User: The target is an RNA polymerase sigma-70 domain-containing protein from Alphaproteobacteria: MLMIALKNLDERERRILTQRRLVDDPLTLDELSKSFGISRERVRQVEVRAFEKLRKVVKNINYKSKNVNQ

The starting binder is a nanobody: EVQLVESGGGLVQPGGSLTLSCAASGSTSSIYDTAWYRQAPGKKRELVAEIDSGGSITYMDSVKGRFTISRDNAKNSVYLQMNSLRAEDTAVYYCAALTPVGLFRLKRHWGQGTLVTVSS

Backbone model:
Amino acid sequence: MLMIALKNLDERERRILTQRRLVDDPLTLDELSKSFGISRERVRQVEVRAFEKLRKVVKNINYKSKNVNQ
Amino acid sequence: EVQLVESGGGLVQPGGSLTLSCAASGSTSSIYDTAWYRQAPGKKRELVAEIDSGGSITYMDSVKGRFTISRDNAKNSVYLQMNSLRAEDTAVYYCAALTPVGLFRLKRHWGQGTLVTVSS
Repeated sequence: MLMIALKNLDERERRILTQRRLVDDPLTLDELSKSFGISRERVRQVEVRAFEKLRKVVKNINYKSKNVNQ
Repeated sequence: EVQLVESGGGLVQPGGSLTLSCAASGSTSSIYDTAWYRQAPGKKRELVAEIDSGGSITYMDSVKGRFTISRDNAKNSVYLQMNSLRAEDTAVYYCAALTPVGLFRLKRHWGQGTLVTVSS
């Protein structure tokens, strides 16, 4: 499930989302900013966008599970 | 559980090369992602290179073209080839791996680190 949901994200989105929202010891905005060479605000924007994409994929999976012809 | 052991650190002159190794043991089939981090004295840790289970690779900008991450699944090992080393690359290098602990939840596991010193 996680691997499938993450495949809808581009590489930067997936890596930022993983390190910020999915790990029990998240990297900070500063750490990711330094590693990717982009601003803290840009990291935050990518994180929010990636999380919205993940949430949409999860919602669609749940809808299909409830409403698929049985 | 997953255990990580780094090796290959040492003293090297500027312009030189080193290969770091990260050997994983334990429940290694569950690894989603393996990465190299480094921490220089008095500085914050930074992500150097990352390879996911599908083979997608990311590098920090300052090492692109000089460092190469690779994986040997048969040996449960991840490598960092470091070329054209500079004094600024001096740091303790850590291997880290992500494993699942729940739905959409991952745990990061750290190795103990290997010291790389670049000095003339």

Where do they meet?

Expert: The site is largely helical. It includes a hydrophobic patch around target L2 and L54, a polar stretch around R15 and Q19, a loop from V23 to L27, and a helix bearing E31, K34, S35 and F36. The nanobody's CDR3 covers the patch and the loop, CDR2 faces R15, and framework residues lie along the E31 helix. Numbering is sequential along each chain and follows no antibody scheme.

All structures and outcomes here are computed rather than measured, with each effect judged by comparing predicted interfaces. Each mutant is compared with the parent, meaning the best design so far.

User: What does Y32A do in the binder's CDR1?

Expert: Predicted binding is about the same. Y32 rests against target L2 and M3, while alanine reaches only M3. Other contacts come and go across the interface, and the ring appears dispensable. The starting design remains the parent.

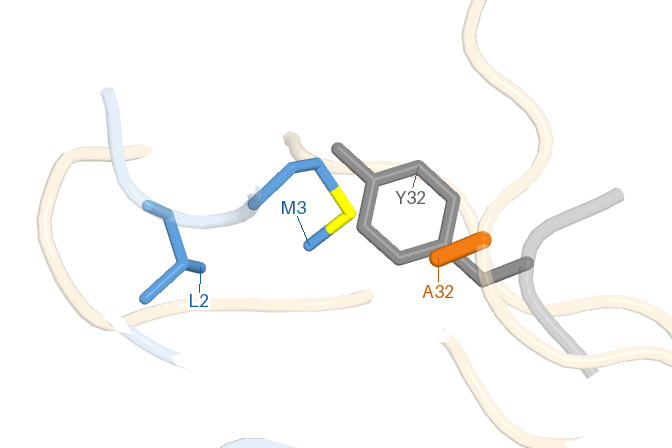
Y32A is shown with the old side chain in gray, the new one in orange, and target L2 and M3 in blue. Throughout, dashed lines are the polar contacts of just the one model drawn; a bond that most other predictions lack is treated as absent in the text.

User: What about R108D in CDR3?

Expert: Predicted binding is far weaker. R108 lies against target V23, hydrogen-bonds to Q19 and the D25 backbone, and forms a salt bridge with D25. The mutant has no reliable placement on the target. Aspartate is probably too short for these interactions, and D25 may repel it.

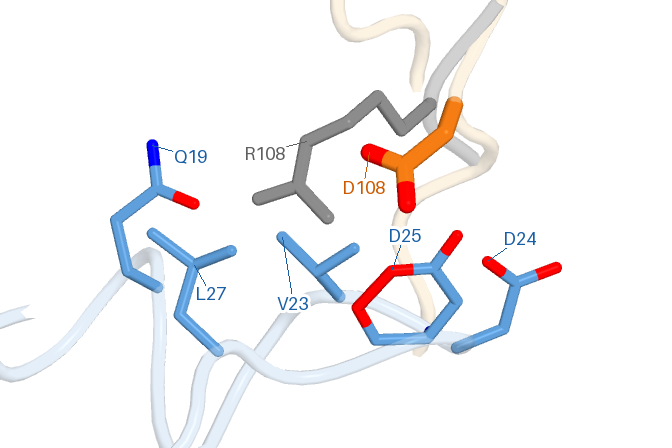
R108D is overlaid on the parent's pose, with target Q19, V23, D24, D25 and L27.

User: And R108G?

Expert: This also gives much weaker predicted binding, with no trustworthy bound arrangement. Glycine adds no negative charge, so simply removing the side chain that reaches target Q19, V23 and D25 seems enough to do the damage.

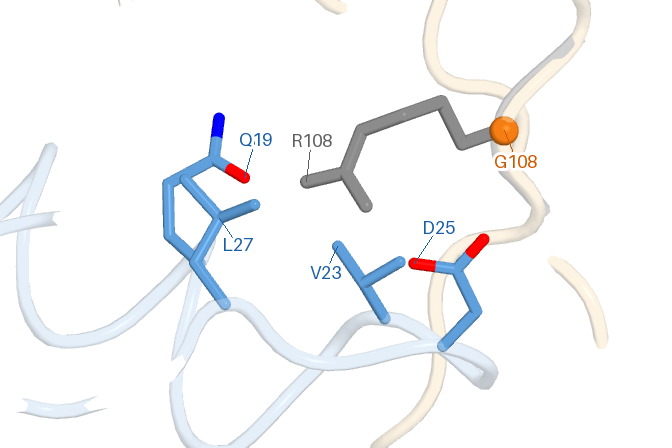
R108G is overlaid on the parent's pose, with target Q19, V23, D25 and L27.

User: How does R108W fare?

Expert: Binding is predicted to be far weaker, and the mutant's position on the target is uncertain. Tryptophan offers bulk and a hydrogen-bond donor, but apparently cannot replace arginine's flexible reach and positive charge near target D25.

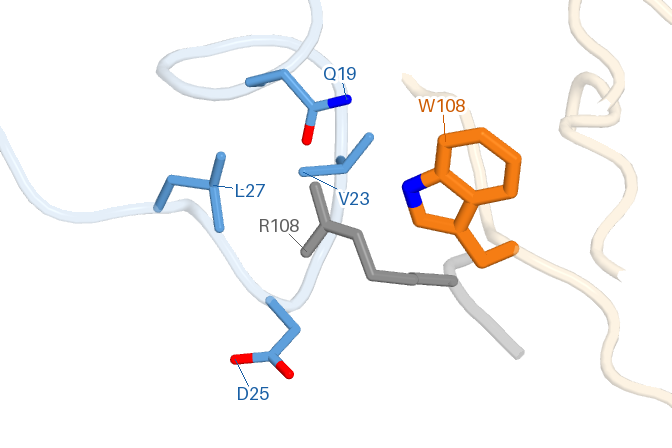
R108W appears with target Q19, V23, D25 and L27.

User: What happens with I51G in CDR2?

Expert: Predicted binding hardly changes. I51 has no consistent contact with the target, and glycine only grazes target R15. This side chain seems to contribute little to the interface, and the parent keeps isoleucine.

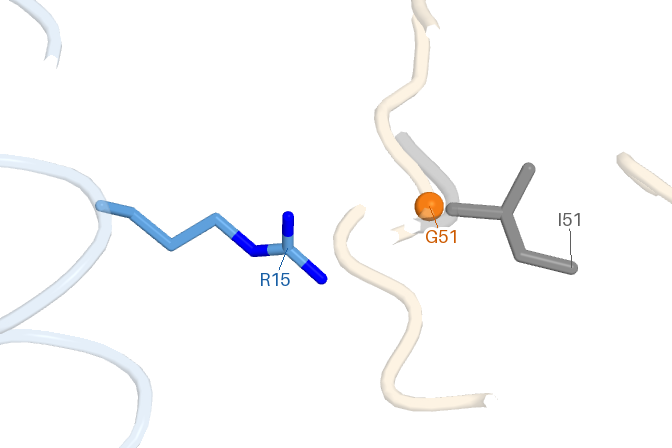
I51G is shown with target R15.

User: And D33T in CDR1?

Expert: The mutant is level with the parent in predicted binding and is not kept. D33 just brushes target R15 and Q19, and threonine makes no lasting contact, so there is probably little to lose.

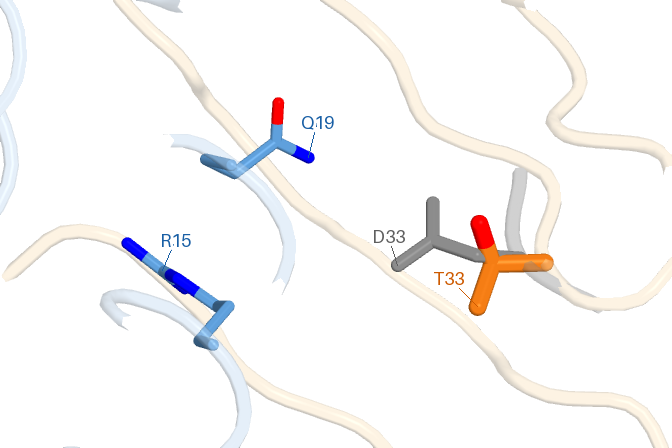
D33T is drawn with target R15 and Q19.

User: What does T58V do in CDR2?

Expert: It leaves predicted binding essentially unchanged. T58 sits against target R15 and F36 and hydrogen-bonds to R15. Valine has a similar shape without the hydroxyl, so it keeps the packing and loses the bond, which suggests that bond matters little. The parent stays as it is.

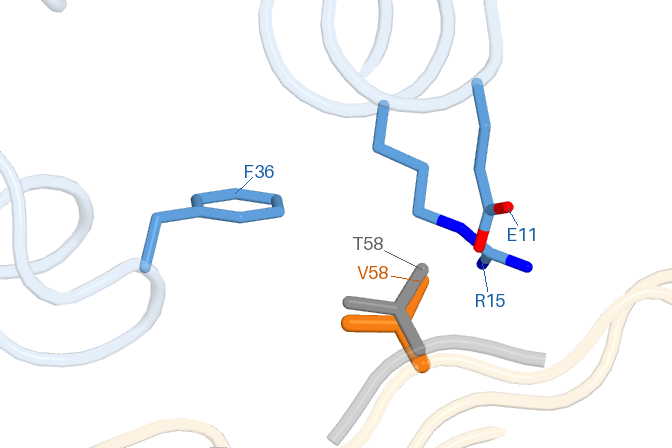
T58V appears with target E11, R15 and F36.

User: What about L98T in CDR3?

Expert: Predicted binding becomes much weaker. L98 nestles against V23 in the target's loop, whereas the threonine mutant has no dependable docking position. A shorter, more polar side chain plausibly fails to cover that hydrophobic spot.

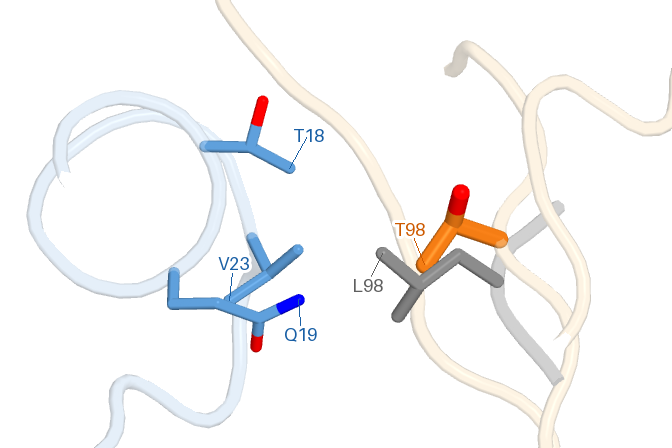
L98T is shown with target T18, Q19 and V23.

User: And R108L in CDR3?

Expert: Far weaker binding is predicted, with no convincing placement of the binder. Leucine could in principle meet target V23, but its side chain cannot bond to Q19 or D25. Acidic, minimal, aromatic and aliphatic replacements all fare badly, which points to a need for arginine's charge and hydrogen bonding.

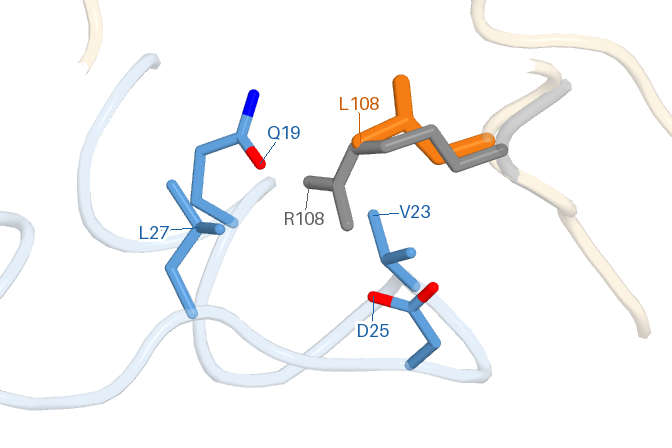
R108L is overlaid on the parent's pose, with target Q19, V23, D25 and L27.

User: What happens with T58Q in CDR2?

Expert: Predicted binding is far stronger, and this mutant becomes the parent. Glutamine still lies against target R15 and F36, without threonine's hydrogen bond. Elsewhere, binder S56 gains a hydrogen bond to R15 and binder E46 meets target K34, while binder E50 loses its packing against R15 but keeps their salt bridge.

Valine has the same partners at position 58 and brings no gain, so those contacts alone do not explain the result. The longer, polar glutamine may let the surrounding interface settle more favorably.

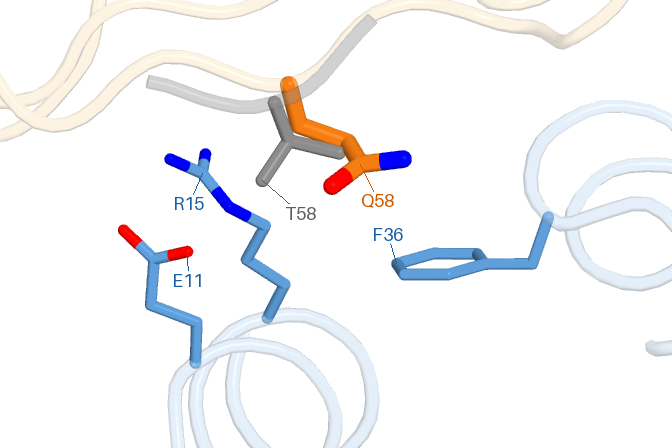
T58Q is drawn with target E11, R15 and F36.

User: On that parent, what does E50S do in CDR2?

Expert: It makes predicted binding much weaker, so E50 stays. The glutamate forms a salt bridge with target R15 and a hydrogen bond with Q19, while serine scarcely reaches R15. Binder E46, L47 and R108 also lose packing against target K34, S35 and L27, respectively, although binder L106 gains contact with L2. The long acidic side chain likely anchors this polar part of the site.

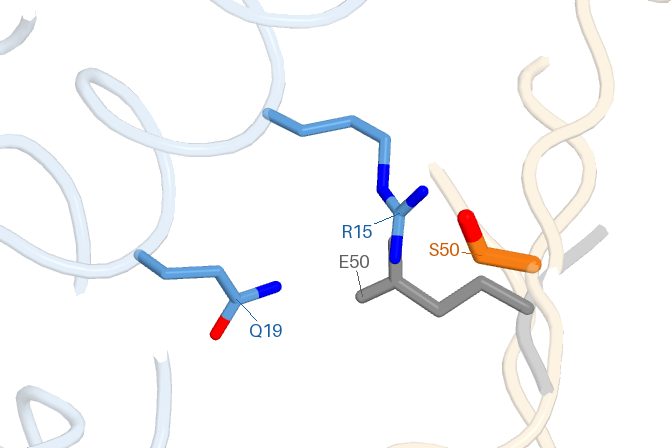
E50S appears with target R15 and Q19.

User: How does F104L in CDR3 fare?

Expert: Predicted binding is stronger, and F104L joins T58Q in the parent. In the T58Q background, F104 rests only on target L2, though in the starting design it also reaches A5, L54 and V58. Leucine contacts both L2 and L54. Binder L106 also picks up target L2, and binder R108 gains a backbone hydrogen bond to target D24. The smaller, branched side chain may fit the hydrophobic patch in a way that seats CDR3 better.

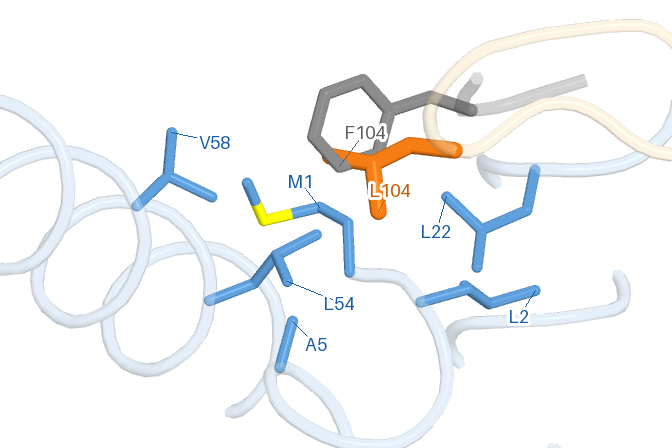
F104L is shown with target M1, L2, A5, L22, L54 and V58.

User: What about D52E in CDR2?

Expert: There is no real change in predicted binding, and D52 stays. In this parent, aspartate only skims target R15. The longer glutamate lies against R14 and R15 and forms a salt bridge with R14. Binder Y32 gains contact with target M3, but binder L47 loses a backbone hydrogen bond to S35. These changes may cancel, or the new salt bridge may be worth little.

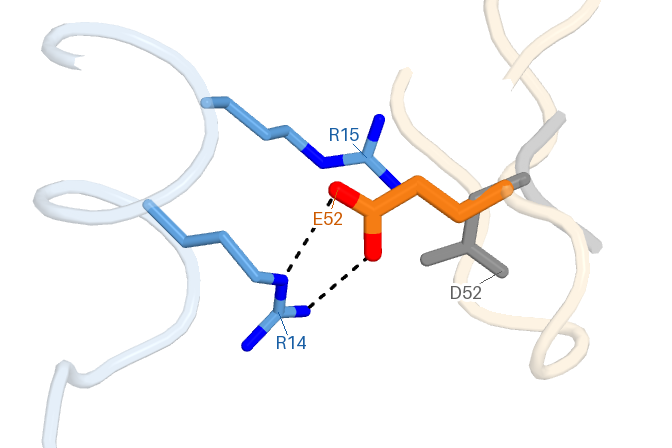
D52E is drawn with target R14 and R15.

User: And K107T in CDR3?

Expert: Predicted binding stays similar, so the mutation is not carried forward. Lysine leans on target D24, whereas threonine hydrogen-bonds to it. Binder R108 loses its backbone bond to D24 and binder L104 loses target L54, possibly offsetting the new bond.

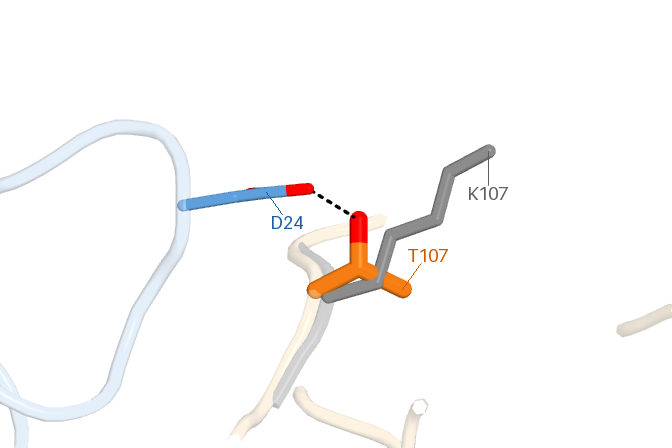
K107T appears with target D24.

User: What does P100I do in CDR3?

Expert: The mutant roughly matches the parent in predicted binding. Proline has no persistent target contact, while isoleucine reaches target L2. However, binder K107 and R108 lose their contacts with target D24. It looks like an even trade, and P100 remains.

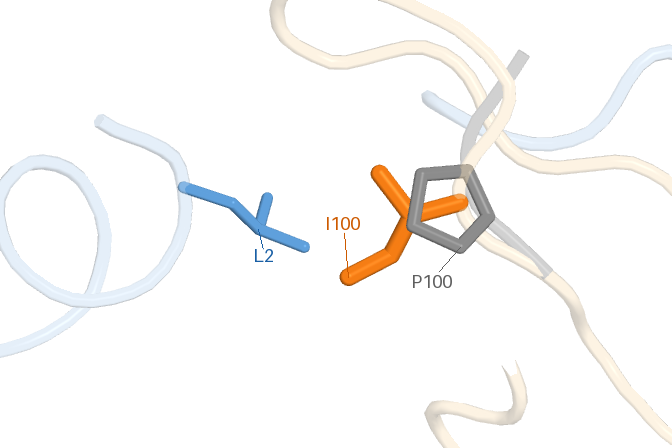
P100I is shown with target L2.

User: What happens with L103I in CDR3?

Expert: Predicted binding holds steady, and the parent keeps leucine. L103 lies against target M1, which isoleucine only brushes, and binder R108 loses its backbone bond to target D24. Neither contact seems decisive.

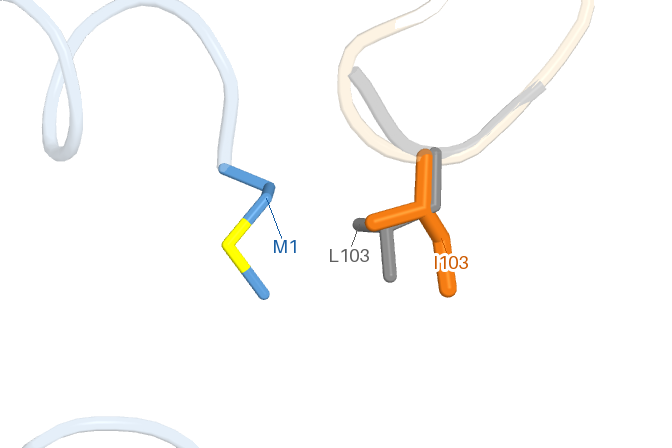
L103I is drawn with target M1.

User: And I57Q in CDR2?

Expert: It makes little difference to predicted binding and is not kept. Isoleucine grazes target R15, and glutamine grazes both E11 and R15, suggesting a peripheral position. Binder D52 gains a salt bridge with R15, without evident benefit.

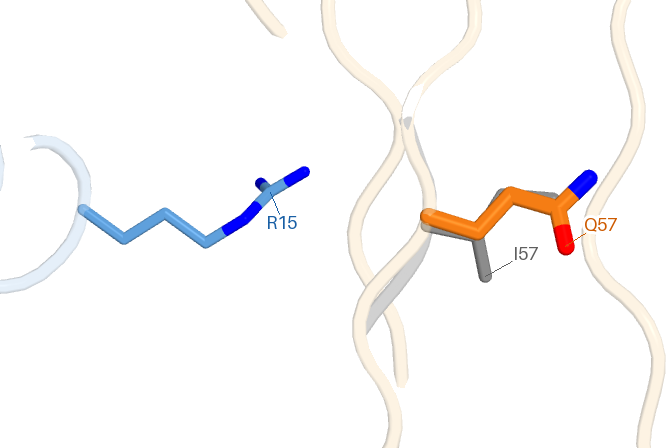
I57Q appears with target R15.

User: Which design is best overall?

Expert: The one carrying T58Q and F104L. Its predicted binding is far stronger than the starting design's, though confidence in the modelled interface is moderate.

Its sequence is: EVQLVESGGGLVQPGGSLTLSCAASGSTSSIYDTAWYRQAPGKKRELVAEIDSGGSIQYMDSVKGRFTISRDNAKNSVYLQMNSLRAEDTAVYYCAALTPVGLLRLKRHWGQGTLVTVSS

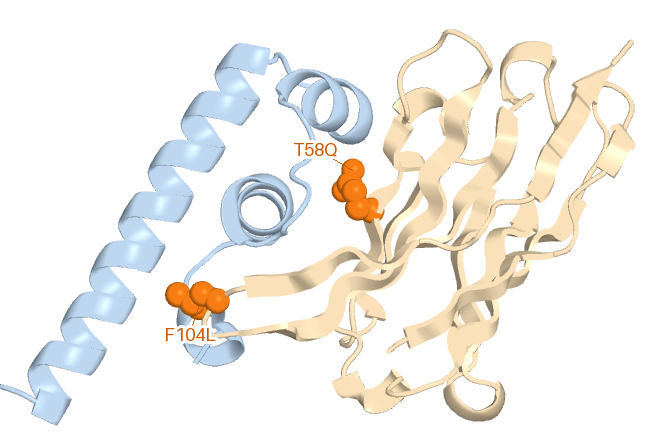
The whole final complex is shown with the target in pale blue, the binder in pale orange, and the side chains changed by T58Q and F104L as orange spheres.

User: What does this target want from a binder?

Expert: The predictions favor arginine at binder position 108, reaching target Q19 and the loop around D25, and leucine at 98 against target V23. They also favor glutamate at 50, paired with target R15 and Q19. At 58, beside target R15 and F36, glutamine is preferred to threonine or valine. With Q58 present, leucine at 104 suits the target's L2 and L54 patch better than phenylalanine.

The modelled interface also includes backbone bonds from binder L106 to target L22 and D24, and framework salt bridges from binder K44, R45 and E46 to target D30, E31 and K34, though no mutant tests those binder positions.

The predictions argue against replacing R108, shrinking E50 to a small neutral residue, or making L98 smaller and polar. Positions 32, 33, 51, 52, 57, 100, 103 and 107 each tolerate the mutation tried without benefiting, so an extra salt bridge, hydrogen bond or hydrophobic contact is not enough on its own to expect stronger binding.